# Designing a nanobody against a Bacillus WYL domain-containing protein

The target is a WYL domain-containing protein from an unclassified Bacillus, possibly just one domain of it.

Target sequence: MNSTLLRSLKEDSLLEIIYLSEKGQVSQRRIQVLDLTEEYVRAYCFLRKTNRTFKISNILSCRISSQRYKYSG

Starting nanobody, numbered sequentially along the chain: QVQLQESGGGLVQPGGSLRLSCTASESDSIFYSRGWYRQISGKERELVARINRAGSYTDYSDSVKGRFTITRDNTKNTVYLQMNSLKRGDTAVYYCNARAIRGNERVPIWGQGTQVTVSS

Modelled complex:
């Protein structure tokens, strides 16, 4: 159930999720998980470029992103 | 922009303790991860300890488990590494690290490093 979410938190890995909004819209989101509860994921959403709270029950699928992002520094 | 300031390094005898501090110049809320790495002479920089933004999960290298503890104080934008039972093999330059998000990128930020020397 939450093993992929927990793994993302533990590994600092990006997730790709398919999310069902309250309005019934399905979208793909790329997120950096910040914290987890039993009901919610708190994450930075790269699509919206802001922190958001996602209901876990509305996450239709999730996977650890295998693609690397460029780090600038 | 963001700068990390390390302190607390120095010379200590085997079995001794040190506490490293790393203070960020900006609010801790922009970082999703903070940590400590070290570079032992002649080796590549390696993870020592990492803590997530919430403080609910920590990760340690096997060589330091049970001896080192990472903690954070969000009110001071500071991360600590308590190092107990120090061994000569812990001699290294210790770097604090923060990982932030800027736009579409995850960006590592590094401190300048602080020397820890374990010698009798």
């Amino acid at each position: 159930m939450n093993s992929t979410l927990l793994r993302s938190l533990k590994e600092d890995s990006l997730l790709e999720i398919i999310y069902l909004s309250e309005k019934g819209q399905v979208s793909q989101r790329r997120i950096q998980v910040l914290d987890l509860t039993e009901e919610y994921v708190r994450a930075y959403c790269f699509l919206r470029k802001t922190n958001r709270t996602f209901k876990i029950s509305n996450i239709l699928s999730c996977r650890i992103s295998s693609q690397r992002y460029k780090y600038s520094g | 922009q963001v700068q990390l300031q390390e302190s607390g390094g120095g010379l200590v005898q085997p079995g001794g303790s040190l506490r490293l501090s790393c203070t960020a110049s900006e609010s801790d809320s922009i970082f999703y991860s903070r940590g400590w790495y070290r570079q032992i002479s002649g080796k590549e920089r390696e993870l020592v300890a990492r803590i997530n933004r919430a403080g609910s999960y920590t990760d340690y290298s096997d060589s330091v488990k049970g001896r080192f503890t990472i903690t954070r104080d969000n009110t001071k934008n500071t991360v600590y590494l308590q190092m107990n039972s120090l061994k000569r093999g812990d001699t290294a330059v210790y770097y604090c690290n923060a990982r932030a998000i800027r736009g579409n990128e995850r960006v590592p930020i590094w401190g300048q490093g602080t020397q820890v020397t374990v010698s009798s």

Every structure and binding effect described here is a computer prediction, not a measurement.

## Trial 1: I101R

The starting nanobody is the first template, the design that mutations are made on and compared with. I101R puts a long, positive side chain in place of a hydrophobic one in CDR3. The template has no reliable docked position, so I101 has no known partners.

The variant scores below the template and is dropped. It does not dock reliably either, leaving no contacts to explain the result.

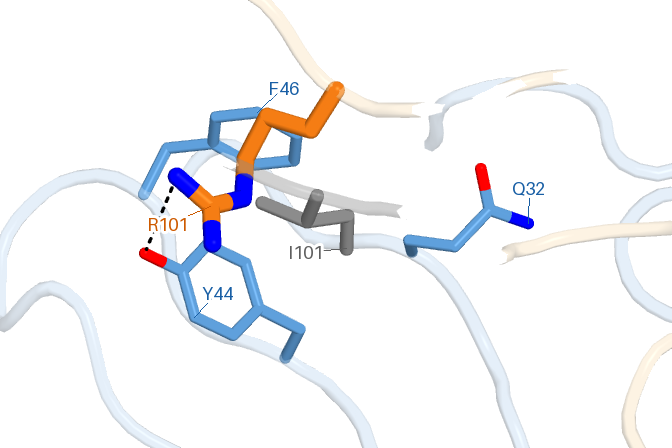
I101R near target Q32, Y44 and F46, with the old side chain gray, the new one orange and target residues blue. Throughout, dashed lines are the polar contacts of just the one model drawn; the discussion ignores those that don't recur across predictions.

## Trial 2: F31Y

F31Y adds a hydroxyl to a CDR1 ring whose surroundings are still uncertain.

Predicted affinity hardly moves, and F31 stays. The tyrosine forms no lasting contact with the target, so its hydroxyl probably has little to contribute.

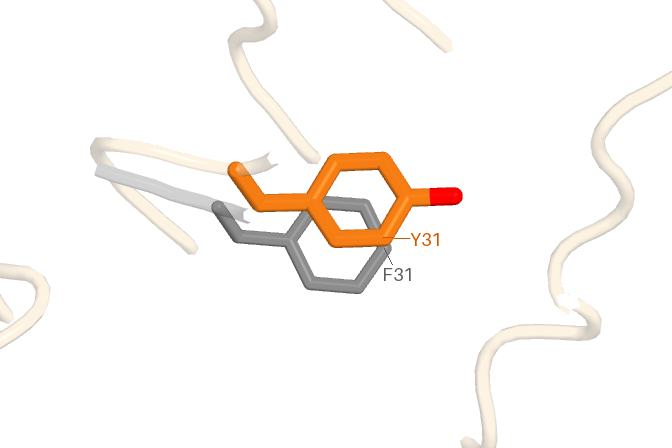
F31Y, with no target residue close enough to be drawn.

## Trial 3: N52E and R106Y

N52E introduces a negative charge in CDR2, while R106Y trades a positive charge in CDR3 for an aromatic ring. Neither original residue has an established contact.

The pair is inferior by the score and is discarded. The binding mode remains unresolved, and the two effects cannot be separated.

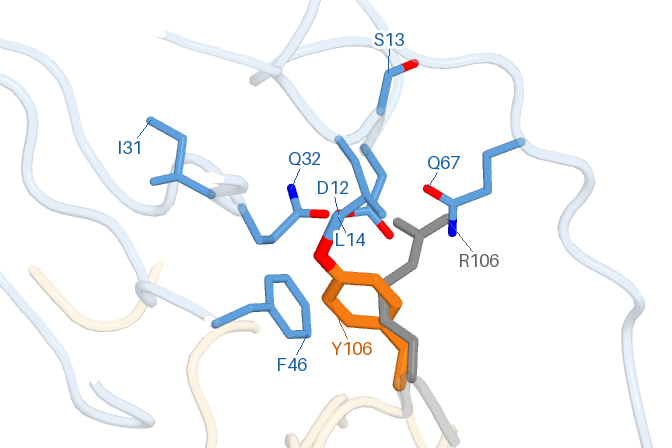
R106Y near target D12, S13, L14, I31, Q32, F46 and Q67.

## Trial 4: Y32V and V107Y

Y32V shrinks a CDR1 side chain, and V107Y enlarges one in CDR3. Both start from the same poorly defined complex.

Predicted affinity rises sharply, and the double mutant becomes the template. The nanobody now has a definite position, with its V32 nestled against target D12, Q32 and L34, while its Y107 makes no consistent contact. A compact valine may let CDR1 approach a surface where tyrosine would not fit. Neither mutation is tested alone, however, so the gain belongs to the pair.

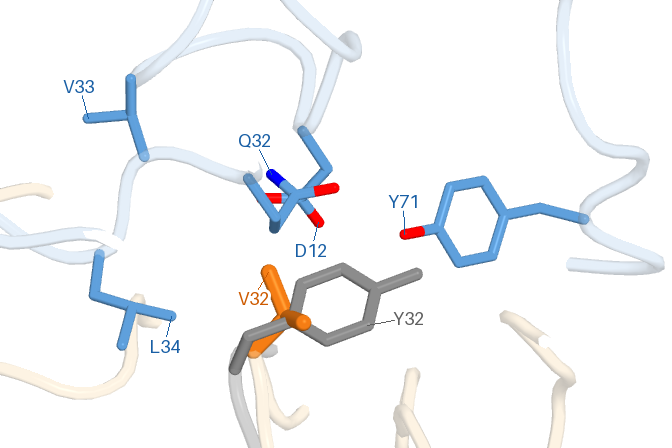
Y32V beside target D12, Q32, V33, L34 and Y71.

## Trial 5: I30T

I30T makes a CDR1 residue smaller and more polar. In the template, I30 rests against L34 and Y44 on the target's strands.

This variant scores below the template, so isoleucine is retained. Threonine keeps no stable hold on the target. A leucine and an aromatic ring offer a largely nonpolar surface, which the longer, greasier isoleucine probably covers better.

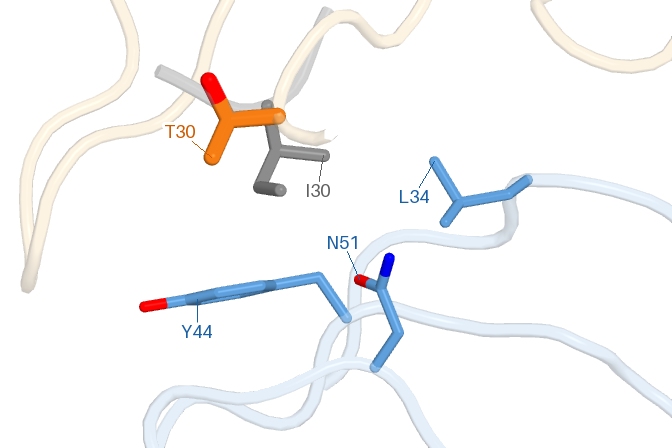
I30T beside target L34, Y44 and N51.

## Trial 6: P108D

P108D replaces a proline near the end of CDR3 that only grazes target K70.

The aspartate variant is superior by the score and takes over as the template. D108 lies against target Y69, and its backbone hydrogen-bonds to the backbones of target K70 and S72. Elsewhere, binder R99 meets target Y69, and binder E105 contacts target K70 and forms a salt bridge with it. Proline has a constrained backbone and no amide hydrogen to donate, so removing it plausibly lets CDR3 pair with this target strand.

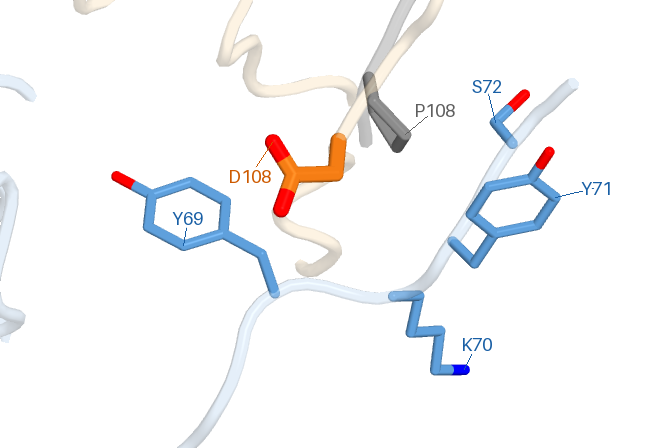
P108D beside target Y69, K70, Y71 and S72.

## Trial 7: G103W

G103W places the largest side chain on a CDR3 glycine whose backbone hydrogen-bonds to target Y44.

Predicted affinity is essentially unchanged, and the template keeps glycine. The tryptophan finds no regular partner. Instead, neighboring N104 hydrogen-bonds to target Y44 and the F46 backbone and leans on F46, while binder E105 loses its packing against target K70. The loop seems to exchange one set of contacts for another of similar value.

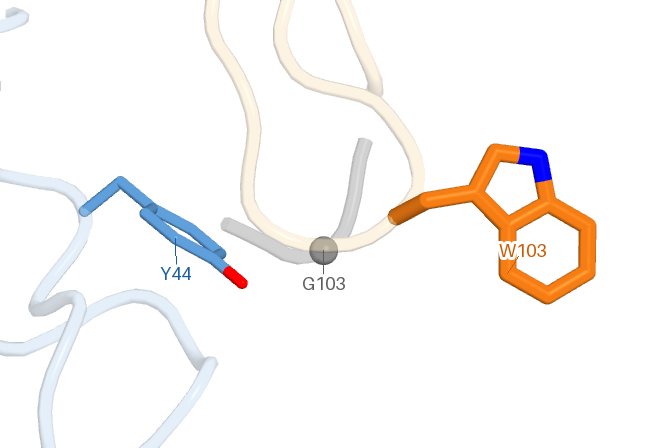
G103W near target Y44.

## Trial 8: F31T

F31T swaps the CDR1 ring, which just brushes target L34, for a small polar group.

The variant scores level with the template and is not adopted. Threonine makes the same glancing contact. With tyrosine also neutral earlier, position 31 appears to matter little, even though both its neighbors engage the target.

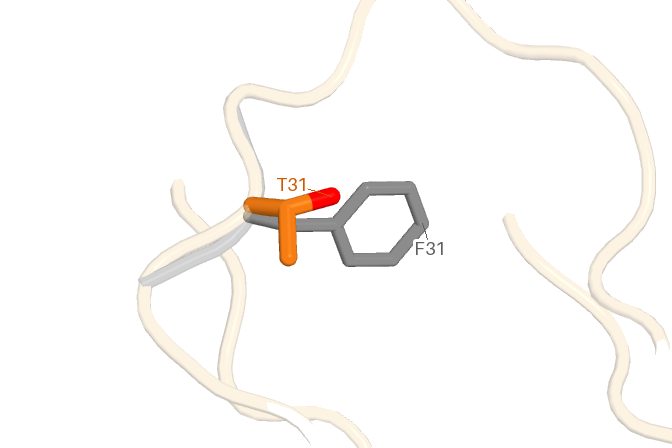
F31T, with no target residue near enough to appear.

## Trial 9: I101Y

I101Y returns to CDR3, where I101 now sits against target Q32, Y44 and F46.

Predicted affinity falls steeply, and the mutation is rejected. The nanobody can no longer be placed with confidence. An aromatic residue might seem a natural partner for two target rings, but tyrosine is longer and more rigid than isoleucine and probably overfills the space.

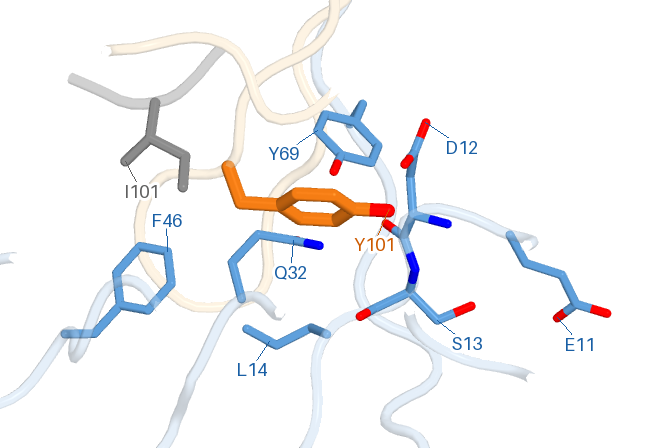
I101Y laid onto the earlier design's pose, with target E11, D12, S13, L14, Q32, F46 and Y69.

## Trial 10: Y57S and I101W

Y57S removes a CDR2 ring that lies against K10 in a target helix. I101W puts a still larger ring at the position facing target Q32, Y44 and F46.

The double mutant scores far below the template and is set aside. Again, no dependable binding mode emerges. Crowding at position 101 would fit the previous trial, but losing Y57 may also contribute.

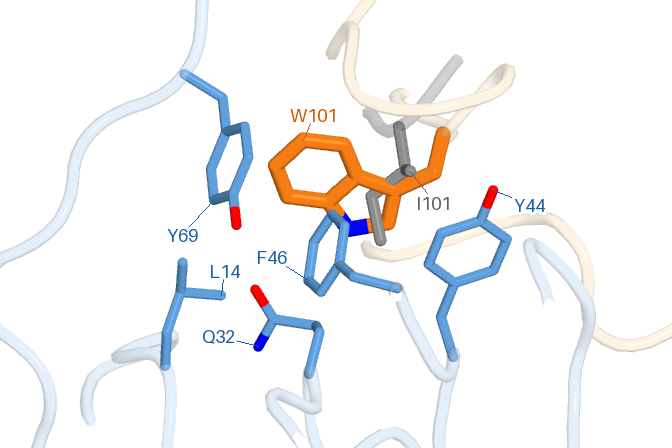
I101W beside target L14, Q32, Y44, F46 and Y69.

## Trial 11: E105Y and Y107A

Both mutations fall in CDR3. E105Y removes a glutamate that contacts target K70 and forms a salt bridge with it. Y107A truncates a tyrosine that, in the current template, lies along target K70 and S72.

By the score, this variant is greatly inferior, and the template stands. Y105 still touches K70 but cannot pair with its charge, and A107 only skims target Y69, K70 and Y71. Binder R106 loses its hydrogen bond to target Y69, and binder D108 loses both its Y69 contact and its backbone bond to K70. CDR3 appears to loosen from the strand, though either mutation could be responsible.

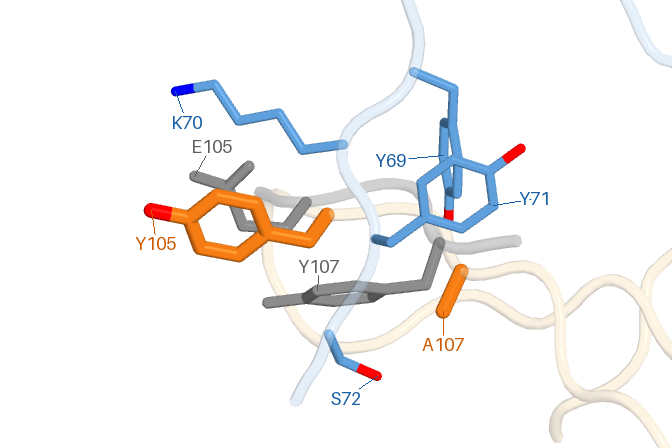
Y107A and E105Y beside target Y69, K70, Y71 and S72.

## Trial 12: R53N

R53N replaces a CDR2 arginine, which rests on target L34, with a short, neutral amide.

Predicted affinity rises, making this the new template. N53 keeps the L34 contact and adds a hydrogen bond to target R42. The likely benefit is that a positive charge near R42 gives way to a group able to accept its hydrogen bond.

Other contacts shift too. Binder N104 bonds to target Y44 and the F46 backbone and touches K49. Meanwhile, binder V32 leaves target L34, binder G103 releases target Y44, and binder E105 stops packing against target K70, although that salt bridge remains.

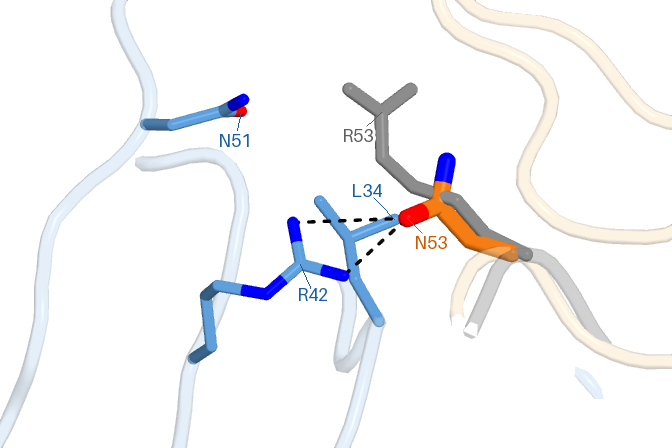
R53N beside target L34, R42 and N51.

## Trial 13: R99G

R99G deletes a CDR3 side chain that lies against target D12 and Y69 and forms a salt bridge with D12.

The variant scores far below the template, so arginine stays. Glycine has no persistent target contact. Binder N104 also loses its hold on target Y44, F46 and K49, while binder V32 and G103 regain their earlier partners. The missing salt bridge, lost packing and a more flexible backbone could all play a part.

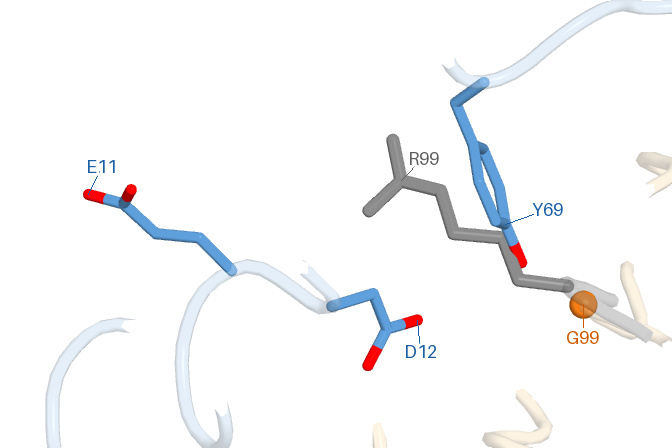
R99G beside target E11, D12 and Y69.

## Trial 14: D108S

D108S removes the charge from the CDR3 residue that touches target Y69 and pairs with the backbones of target K70 and S72.

The score cannot separate the two designs, and aspartate is kept. Serine preserves the backbone pairing, although the Y69 contact disappears, as does a hydrogen bond from binder R50 to the target K10 backbone. This suggests that the gain in trial 6 came from freeing the backbone more than from adding a charge.

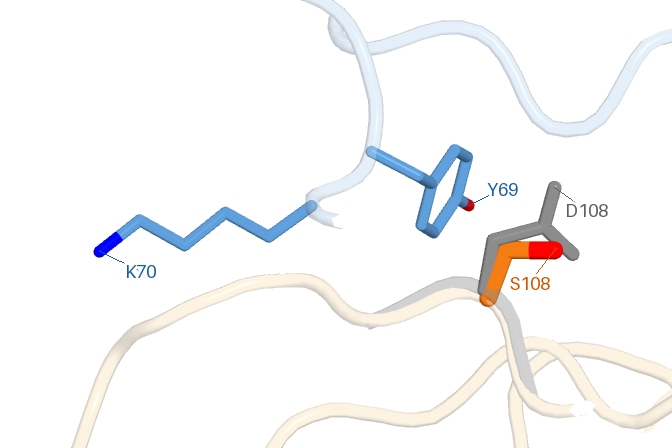
D108S beside target Y69 and K70.

## Trial 15: R106A

R106A trims a richly connected CDR3 residue. R106 lies against target L14, F46 and Y69, hydrogen-bonds to Q32, Y69 and the backbones of D12 and Q67, and pairs its own backbone with that of K70.

Even so, predicted affinity holds about steady, and the template is unchanged. Alanine retains the Y69 contact and the K70 backbone pairing. Binder N104 trades its previous partners for a backbone-mediated bond to target Q67, and binder V32 and G103 regain target L34 and Y44, respectively. The contacts do not readily explain why so much can be lost so cheaply. Perhaps the cost of desolvating and immobilizing arginine offsets its interactions.

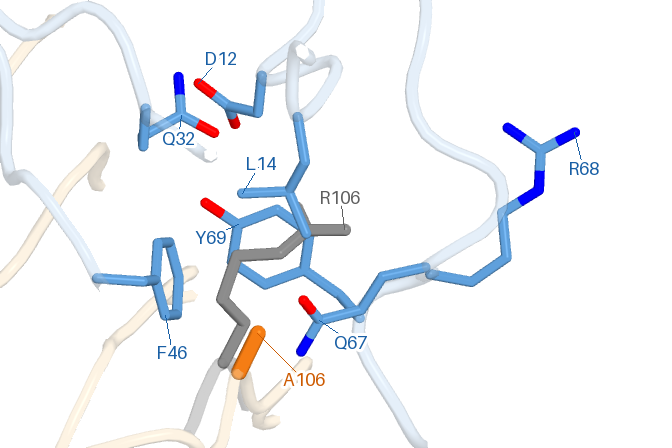
R106A beside target D12, L14, Q32, F46, Q67, R68 and Y69.

## Trial 16: S56V and D108S

S56V removes a CDR2 hydroxyl that hydrogen-bonds to target D35. It comes with D108S, at the CDR3 position that contacts target Y69, K70 and S72.

Predicted affinity falls a long way, and neither mutation is carried forward. The nanobody shifts on the target. V56 makes only faint contact with target L36 and T37, and S108 keeps its backbone bond to S72 but not to K70. Binder I30 leaves target L34 and Y44, binder V32 moves from target D12 to L34, and binder N52 bonds to target D35 and the L36 backbone.

Because D108S alone is neutral, S56V is the likelier cause, though a joint effect is possible. Valine cannot donate the hydrogen bond that serine offers the aspartate.

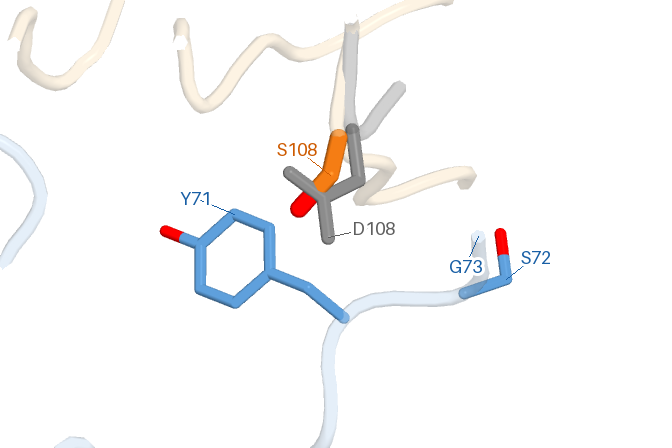
D108S with the old binder laid onto the new pose, beside target Y71, S72 and G73.

## Trial 17: R99M

R99M substitutes a long, uncharged side chain for the CDR3 arginine that touches target Y69 and forms a salt bridge with target D12.

This design is far inferior by the score and is discarded. Methionine still reaches D12 but loses the salt bridge and the Y69 contact. Binder V32, G103 and N104 rearrange as in trial 13, but similar shifts accompany the neutral R106A, so they are unlikely to be the main cause. Since glycine and methionine both fare badly, the position probably needs arginine's charged tip as well as its length.

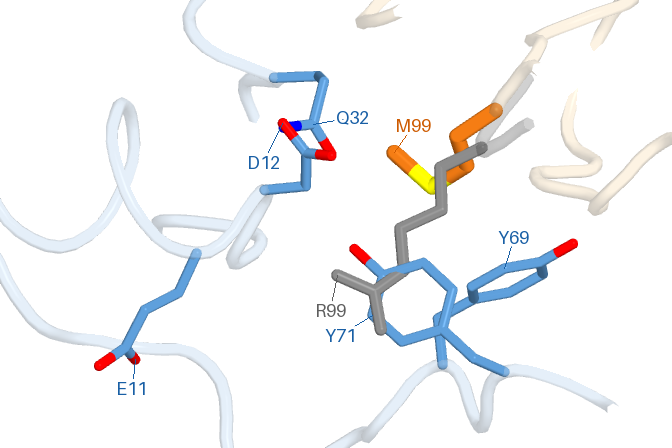
R99M beside target E11, D12, Q32, Y69 and Y71.

## Trial 18: A54G

A54G removes a CDR2 methyl group from a residue that touches target D35.

The variant scores about even with the template, which keeps alanine. Glycine instead forms a backbone hydrogen bond with the backbone of target L34, plausibly making up for the small loss of packing.

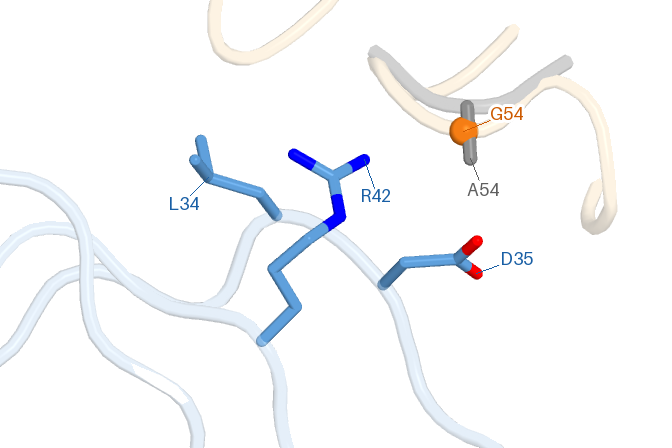
A54G beside target L34, D35 and R42.

## Trial 19: D108N

D108N keeps the shape but removes the charge of the CDR3 aspartate alongside target Y69, K70 and S72.

Predicted affinity neither rises nor falls appreciably, and D108 remains. Asparagine preserves both the Y69 contact and the backbone pairing with K70 and S72. Aspartate, serine and asparagine all serve here, which again points to the backbone as the working part.

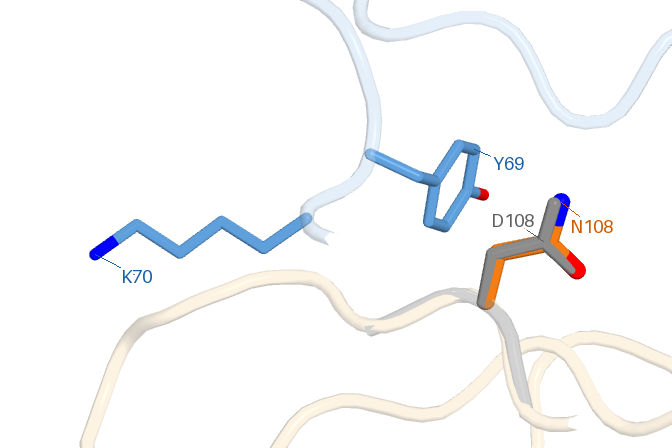
D108N beside target Y69 and K70.

## What this target wants from a binder

The best design is the template from trial 12, carrying Y32V, R53N, V107Y and P108D. It scores far above the starting nanobody, and its interface is predicted with confidence.

Final sequence: QVQLQESGGGLVQPGGSLRLSCTASESDSIFVSRGWYRQISGKERELVARINNAGSYTDYSDSVKGRFTITRDNTKNTVYLQMNSLKRGDTAVYYCNARAIRGNERYDIWGQGTQVTVSS

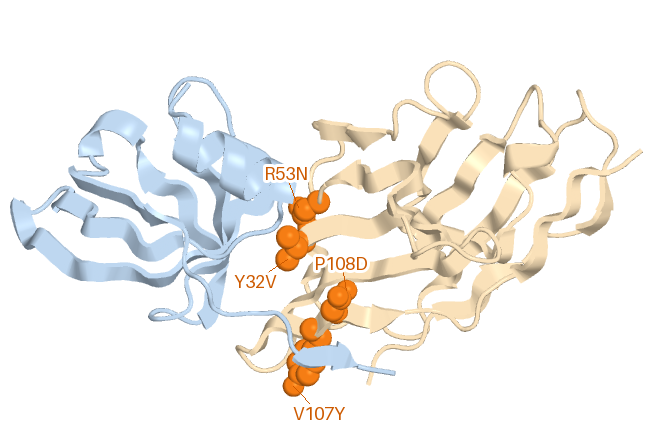
The final complex, with the target pale blue, the binder pale orange and the side chains that differ from the start as orange spheres.

The predictions favor moderately sized aliphatic side chains against the target's strands: binder I30 on target L34 and Y44, and binder I101 on target Q32, Y44 and F46. Binder V32 fits beside target D12 and Q32, although its benefit is seen only together with V107Y.

They also favor well-matched polar partners. Binder R99 supplies a positive charge for target D12, and binder N53 offers a neutral hydrogen-bond acceptor to target R42. The hydroxyl of binder S56 probably matters for target D35. In the final model, binder S33 and R50 also engage target D12, but neither is tested.

Along target Y69 to S72, the predictions favor a CDR3 backbone free to form hydrogen bonds, with aspartate, serine or asparagine at binder position 108. Binder E105 and Y107 are worth keeping beside target K70, since changing them together is costly. Binder positions 31, 54, 103 and 106 each tolerate a substantial or revealing change, so a residue's contacts alone are a poor guide to its importance.

The choices to avoid, by these predictions, are threonine at binder position 30, arginine at 53, an uncharged residue at 99, a bulky ring at 101, proline at 108 and, probably, a nonpolar residue at 56.